The target was Cas2 from Succinimonas amylolytica, a CRISPR-associated endonuclease. The site was a mostly beta-strand surface, with hydrophobic residues bordered by charged side chains and loops.

Target sequence: MNQYVPKNDNNCVYALVIYDIQSDKLRDKFAKMMEGFGYRVQFSAFEVFLPARKFNDLLKQIPKNMDLNRDSVRVYVLRADGKFIFFGQNVRIEKDSLIIL

The starting design was a 77-residue minibinder that met this surface with helices 1 and 4.

Starting sequence: SESIEEVYIKLVREMIKEKPNKEEVERLLNELIKLMKEEGMDPEKIERFKERVKEYLETGDLDHFHDMFSEFYEMMQ

Nobody measured binding here; all structures and outcomes came from computational prediction. Each step made one substitution in the running best.

The first step, I9L, was predicted to be about equivalent to the starting design. In helix 1, leucine rested against the target's Tyr14, Leu78 and Arg79 just as isoleucine had, although the binder's Val12 lost touch with Leu78. The patch apparently accepted either branched aliphatic side chain, and Ile9 stayed.

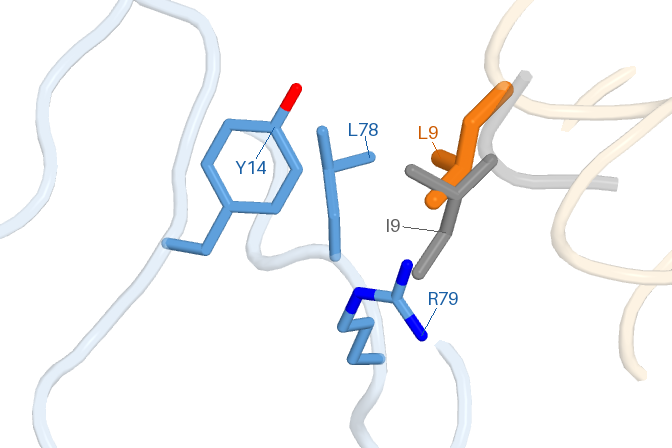
I9L beside target Tyr14, Leu78 and Arg79, with the old side chain gray, the new one orange and target residues blue. In every panel, a dashed line is a polar contact in that particular model; a bond that most other predictions lack is treated as absent in the text.

With S70K, the modelled interaction gained strength over the running best. Ser70 in helix 4 had made no consistent contact, whereas lysine reached the target's Phe84, probably helped by its long hydrocarbon stem. Some helix 1 contacts shifted or dropped out, but Lys70 was carried forward.

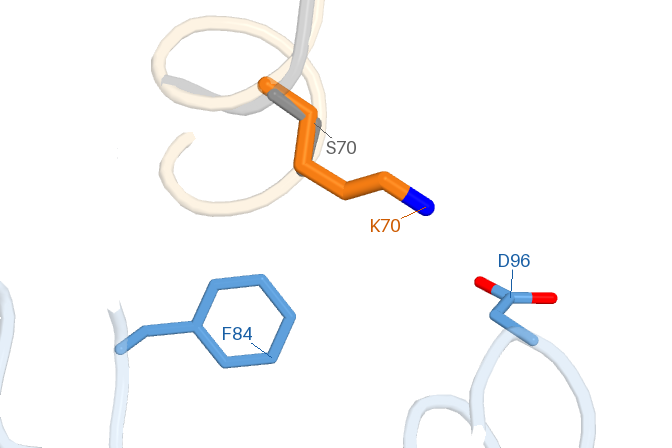
S70K with target Phe84 and Asp96.

The I9N substitution severely compromised predicted affinity. Asparagine only grazed the target's Tyr14 and Leu78 and no longer met Arg79, while the binder's Glu5 lost its hydrogen bond to the Arg79 backbone. A short polar amide seemed a poor cover for this greasy patch.

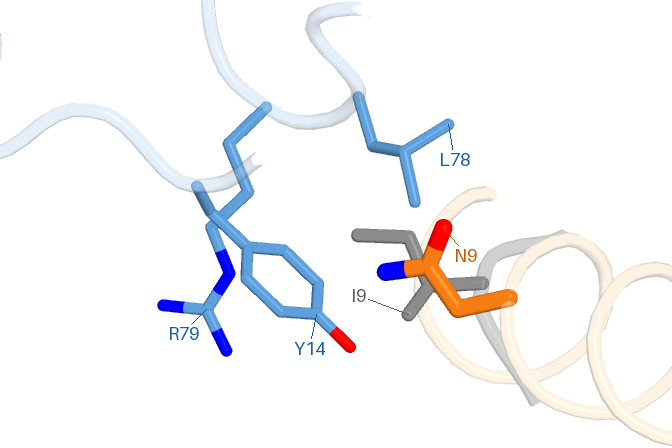
I9N with target Tyr14, Leu78 and Arg79.

With I16A, the binder was expected to hold the target much less firmly. Its helix 1 isoleucine had leaned on the target's Ile18 and Val41 and made a backbone hydrogen bond to Gln42. Alanine touched only the target's Leu16, suggesting that a methyl group left too much hydrophobic space unfilled.

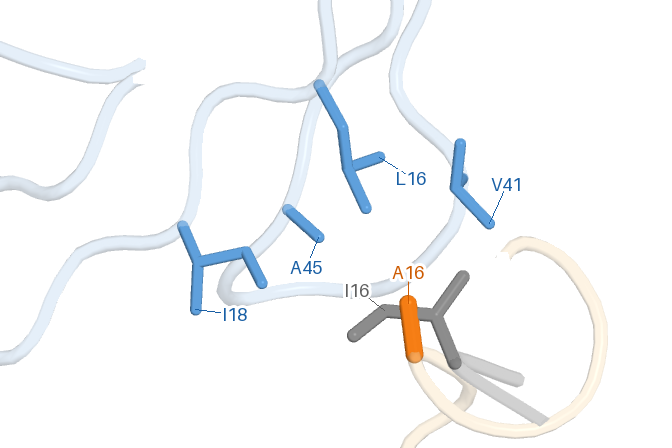
I16A among target Leu16, Ile18, Val41 and Ala45.

Next came Y73R, and computed target binding was enhanced. Tyr73 in helix 4 had lain against the target's Asp81 and Gly82 and hydrogen-bonded to the Arg79 backbone. Arginine stayed against Gly82 and bonded to that residue's backbone instead, a natural role for a flexible hydrogen-bond donor.

Helix 1 also recovered contacts, with binder Val12 meeting target Leu78 and binder Arg13 bonding to target Tyr14, so the benefit may not have been purely local. S70K/Y73R became the running best.

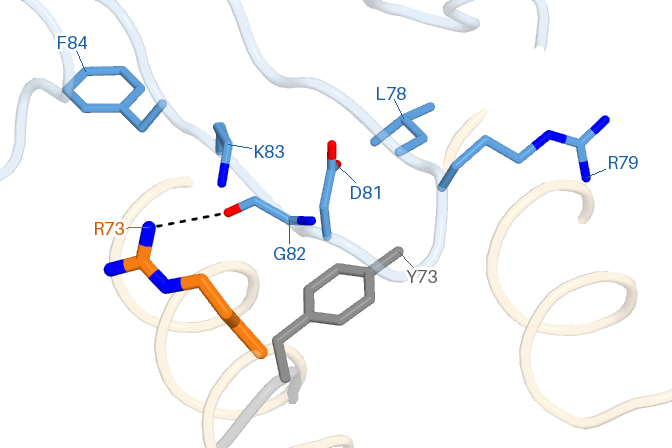
Y73R beside the target stretch from Leu78 to Phe84, including Gly82.

Following K70F, the binder was predicted to bind more weakly. In the running best, Lys70 now formed a salt bridge with the target's Asp96. Phenylalanine lay against target Phe84 and Glu94 instead, and that packing apparently could not repay the lost charge pair.

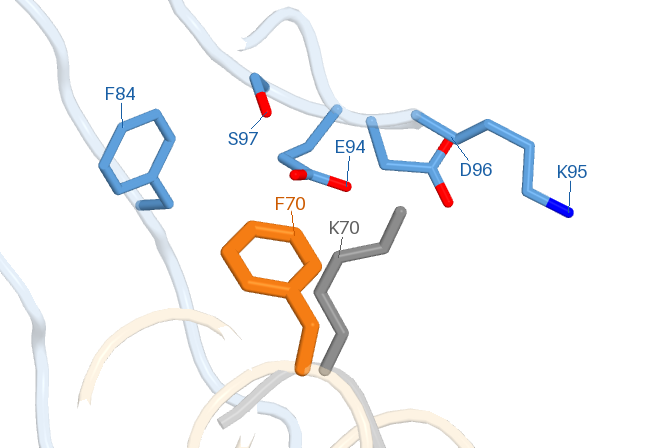
K70F with target Phe84, Glu94 and Asp96.

Against the running best, D63W was predicted to be worse. Asp63 in helix 4 had formed a salt bridge with the target's Arg74. Tryptophan spread across Arg74, Phe86, Asn90, Val91 and Arg92, but the bridge was gone, and the binder's His66 let go of target Ile93 and Asp96. Covering more surface seemed to be worth less than the interactions it displaced.

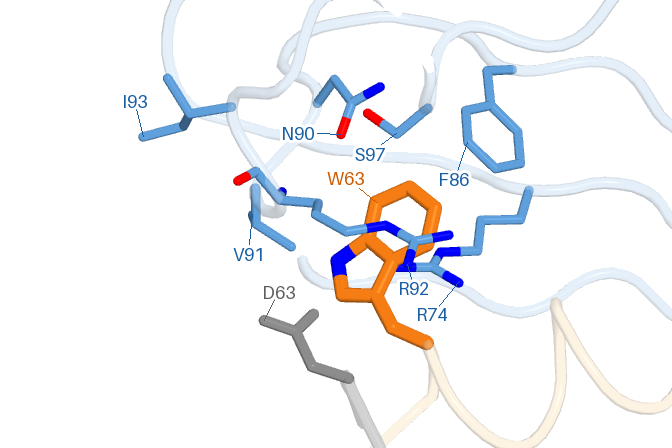
D63W with target Arg74, Phe86, Asn90, Val91 and Arg92.

The modelled interaction of the I9F variant lost a great deal of strength. The ring still met the target's Tyr14 and Leu78 but not Arg79, and the binder's Glu5 came away from target Arg79 and Ala80. Taken with the leucine and asparagine results, this suggested that position 9 needed the right shape as well as hydrophobicity.

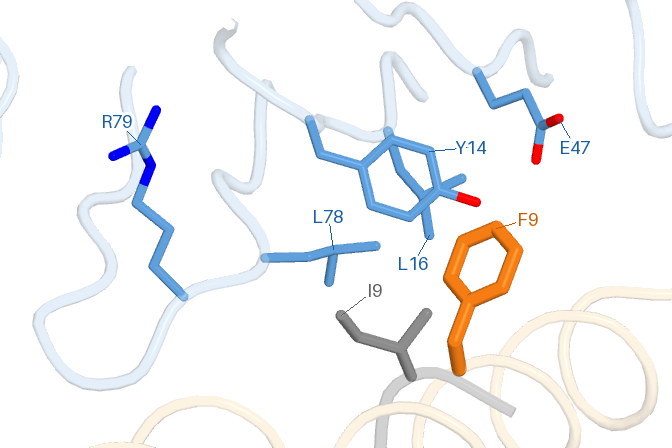
I9F with target Tyr14, Leu78 and Arg79.

The F65K substitution badly compromised predicted affinity. Phe65 in helix 4 had rested on the target's Tyr76, near Leu16 and Ile18. The lysine variant could not be placed reliably on the target, so its contacts were unknown, but burying a charge in such nonpolar surroundings would probably be costly.

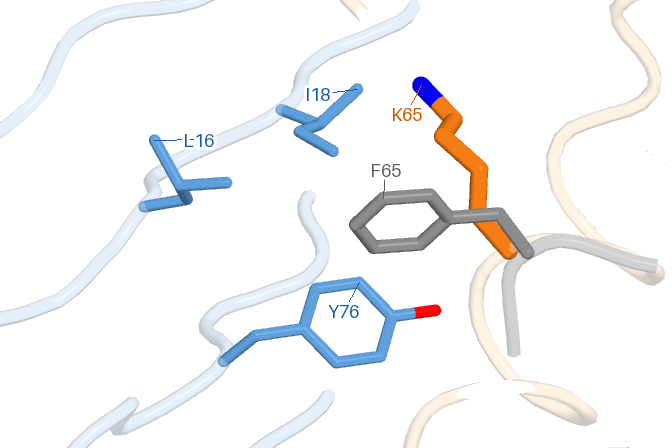
F65K overlaid on the earlier design's pose, with target Leu16, Ile18 and Tyr76.

With Y8L, the binder held the target far less firmly in the prediction. Tyr8 in helix 1 had only brushed the target's Leu78, and leucine made no lasting contact, which hardly explained so large a drop. The binder's Leu62 also lost its backbone hydrogen bond to target Arg74, so the tyrosine may have helped position the helices.

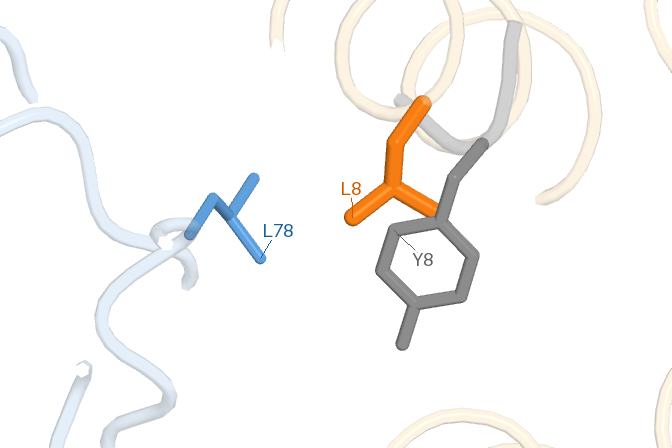
Y8L near target Leu78.

For K70R, computed target binding was diminished. Arginine kept the salt bridge to the target's Asp96 but brought its positive charge close to target Arg92, and the binder's Arg73 lost its bond to the Gly82 backbone. Lysine probably suited this spot because it reached the acid without crowding a like charge.

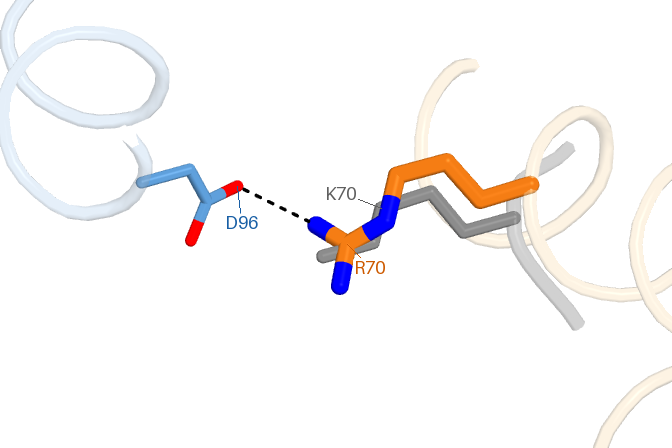
K70R with target Asp96.

Following I16Y, the binder was expected to bind much more weakly. Isoleucine had nestled among the target's Leu16, Ile18 and Val41, whereas the tyrosine variant found no convincing binding arrangement. If alanine had been too small for this space, tyrosine was plausibly too large or too polar at its tip.

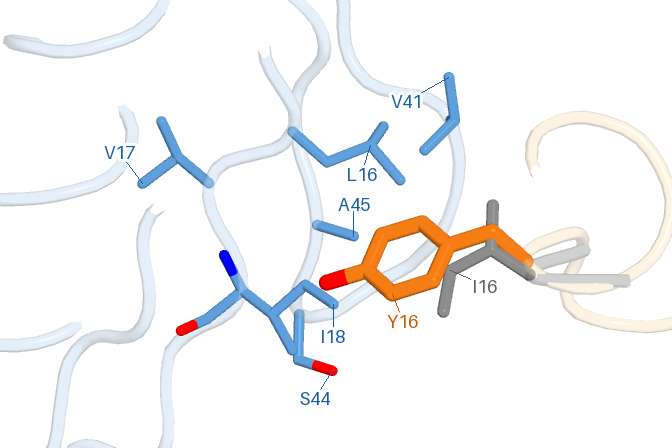
I16Y overlaid on the earlier design's pose, with target Leu16, Ile18, Val41 and Ala45.

Relative to the running best, F65Y came out far worse in the prediction. Only a hydroxyl was added to the ring that had lain on the target's Tyr76, yet the complex could no longer be modelled with confidence. Together with the lysine result, this suggested a snug site with little tolerance for polar groups.

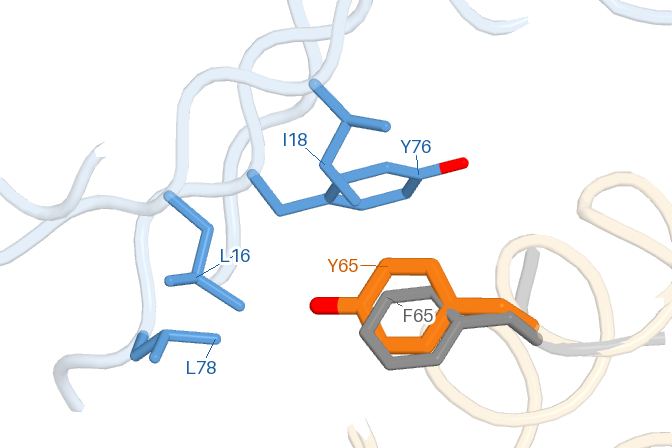
F65Y overlaid on the earlier design's pose, with target Leu16, Ile18, Tyr76 and Leu78.

The predicted interaction of the L62E variant fell far short of the running best in strength. Leu62 in helix 4 had sat against the target's Ile18 and Arg74, with a backbone hydrogen bond to the latter. Glutamate left the binder's placement uncertain. Despite the nearby arginine, a carboxylate was probably a poor substitute for nonpolar contact with Ile18.

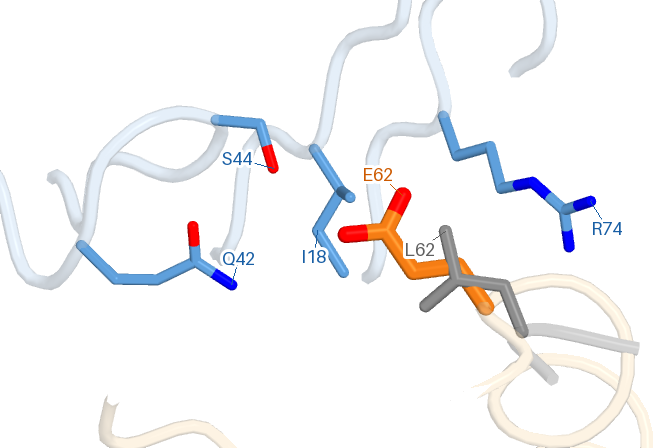
L62E overlaid on the earlier design's pose, with target Ile18, Gln42 and Arg74.

The R13I substitution sharply reduced expected affinity. Arg13 in helix 1 had hydrogen-bonded to the target's Tyr14 and formed a salt bridge with Glu47. Isoleucine touched target Leu16 and Glu47 but could make neither polar interaction, likely leaving the acid partly covered and without a partner.

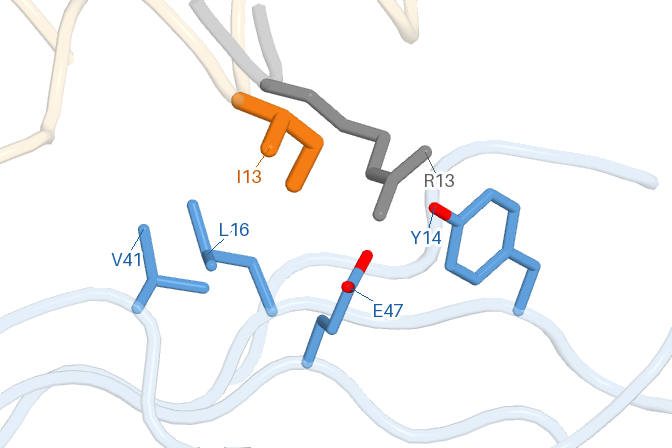
R13I with target Tyr14, Leu16, Val41 and Glu47.

With L62M, the modelled binder held the target less firmly. Methionine kept the contact with the target's Ile18 and the backbone hydrogen bond to Arg74, but no longer packed against that arginine. Staying nonpolar cost less than glutamate had, though leucine's branched shape appeared to fit better.

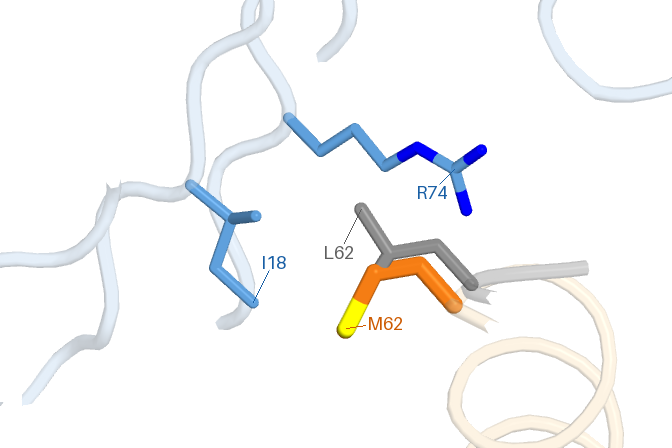
L62M with target Ile18 and Arg74.

For E18D, predicted target binding was greatly diminished. The binder's Glu18, in the loop after helix 1, had lightly touched the target's Gln42 and Phe43, and the shorter aspartate settled against Gln42. That small local change did not explain the result, although the binder's Ile16 also lost target Ile18, and its His66 lost the hydrogen bond to target Asp96.

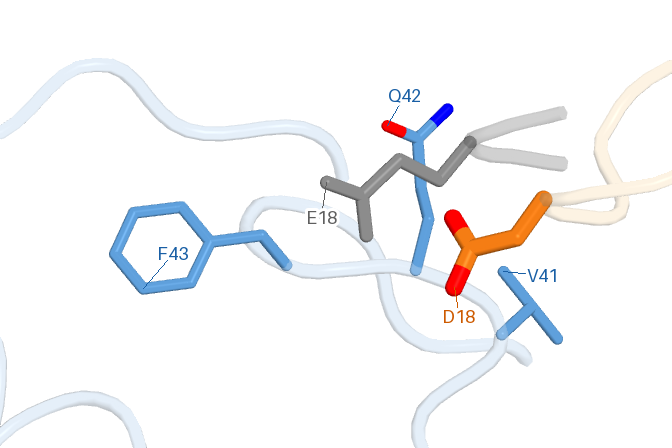
E18D with target Val41, Gln42 and Phe43.

The best design overall was S70K/Y73R, which was predicted to bind far better than the starting design and had a confidently modelled interface.

Final sequence: SESIEEVYIKLVREMIKEKPNKEEVERLLNELIKLMKEEGMDPEKIERFKERVKEYLETGDLDHFHDMFKEFREMMQ

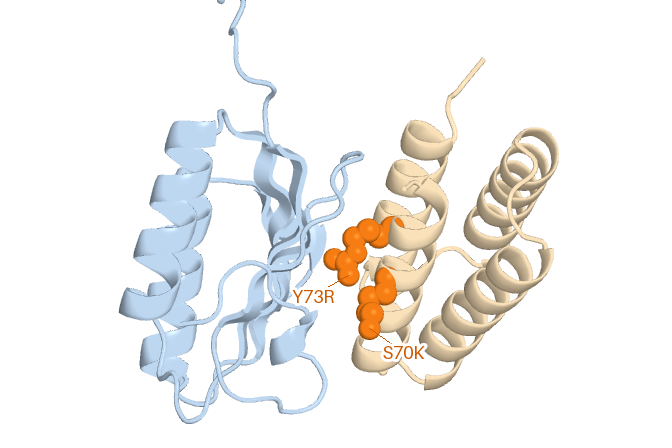
The final complex, with the target pale blue, the binder pale orange and the substituted side chains Lys70 and Arg73 as orange spheres.

For this target, the predictions favored a closely fitted hydrophobic center. On the binder, that meant isoleucine or leucine at position 9 against target Tyr14 and Leu78, isoleucine at 16 against target Leu16, Ile18 and Val41, leucine at 62 against target Ile18, and phenylalanine at 65 on target Tyr76. The binder's His66 and Phe69 also covered target Tyr76 and Phe84, though neither was varied.

Around that center, they favored matched polar partners: binder Arg13 for target Glu47 and Tyr14, binder Asp63 for target Arg74, binder Lys70 for target Asp96, and binder Arg73 for the target's Gly82 backbone. They argued against polar groups or large size changes in the center, trading salt bridges for hydrophobic contact, and crowding target Arg92 with positive charge. They also favored keeping the binder's Tyr8 and Glu18, however little those residues touched the target.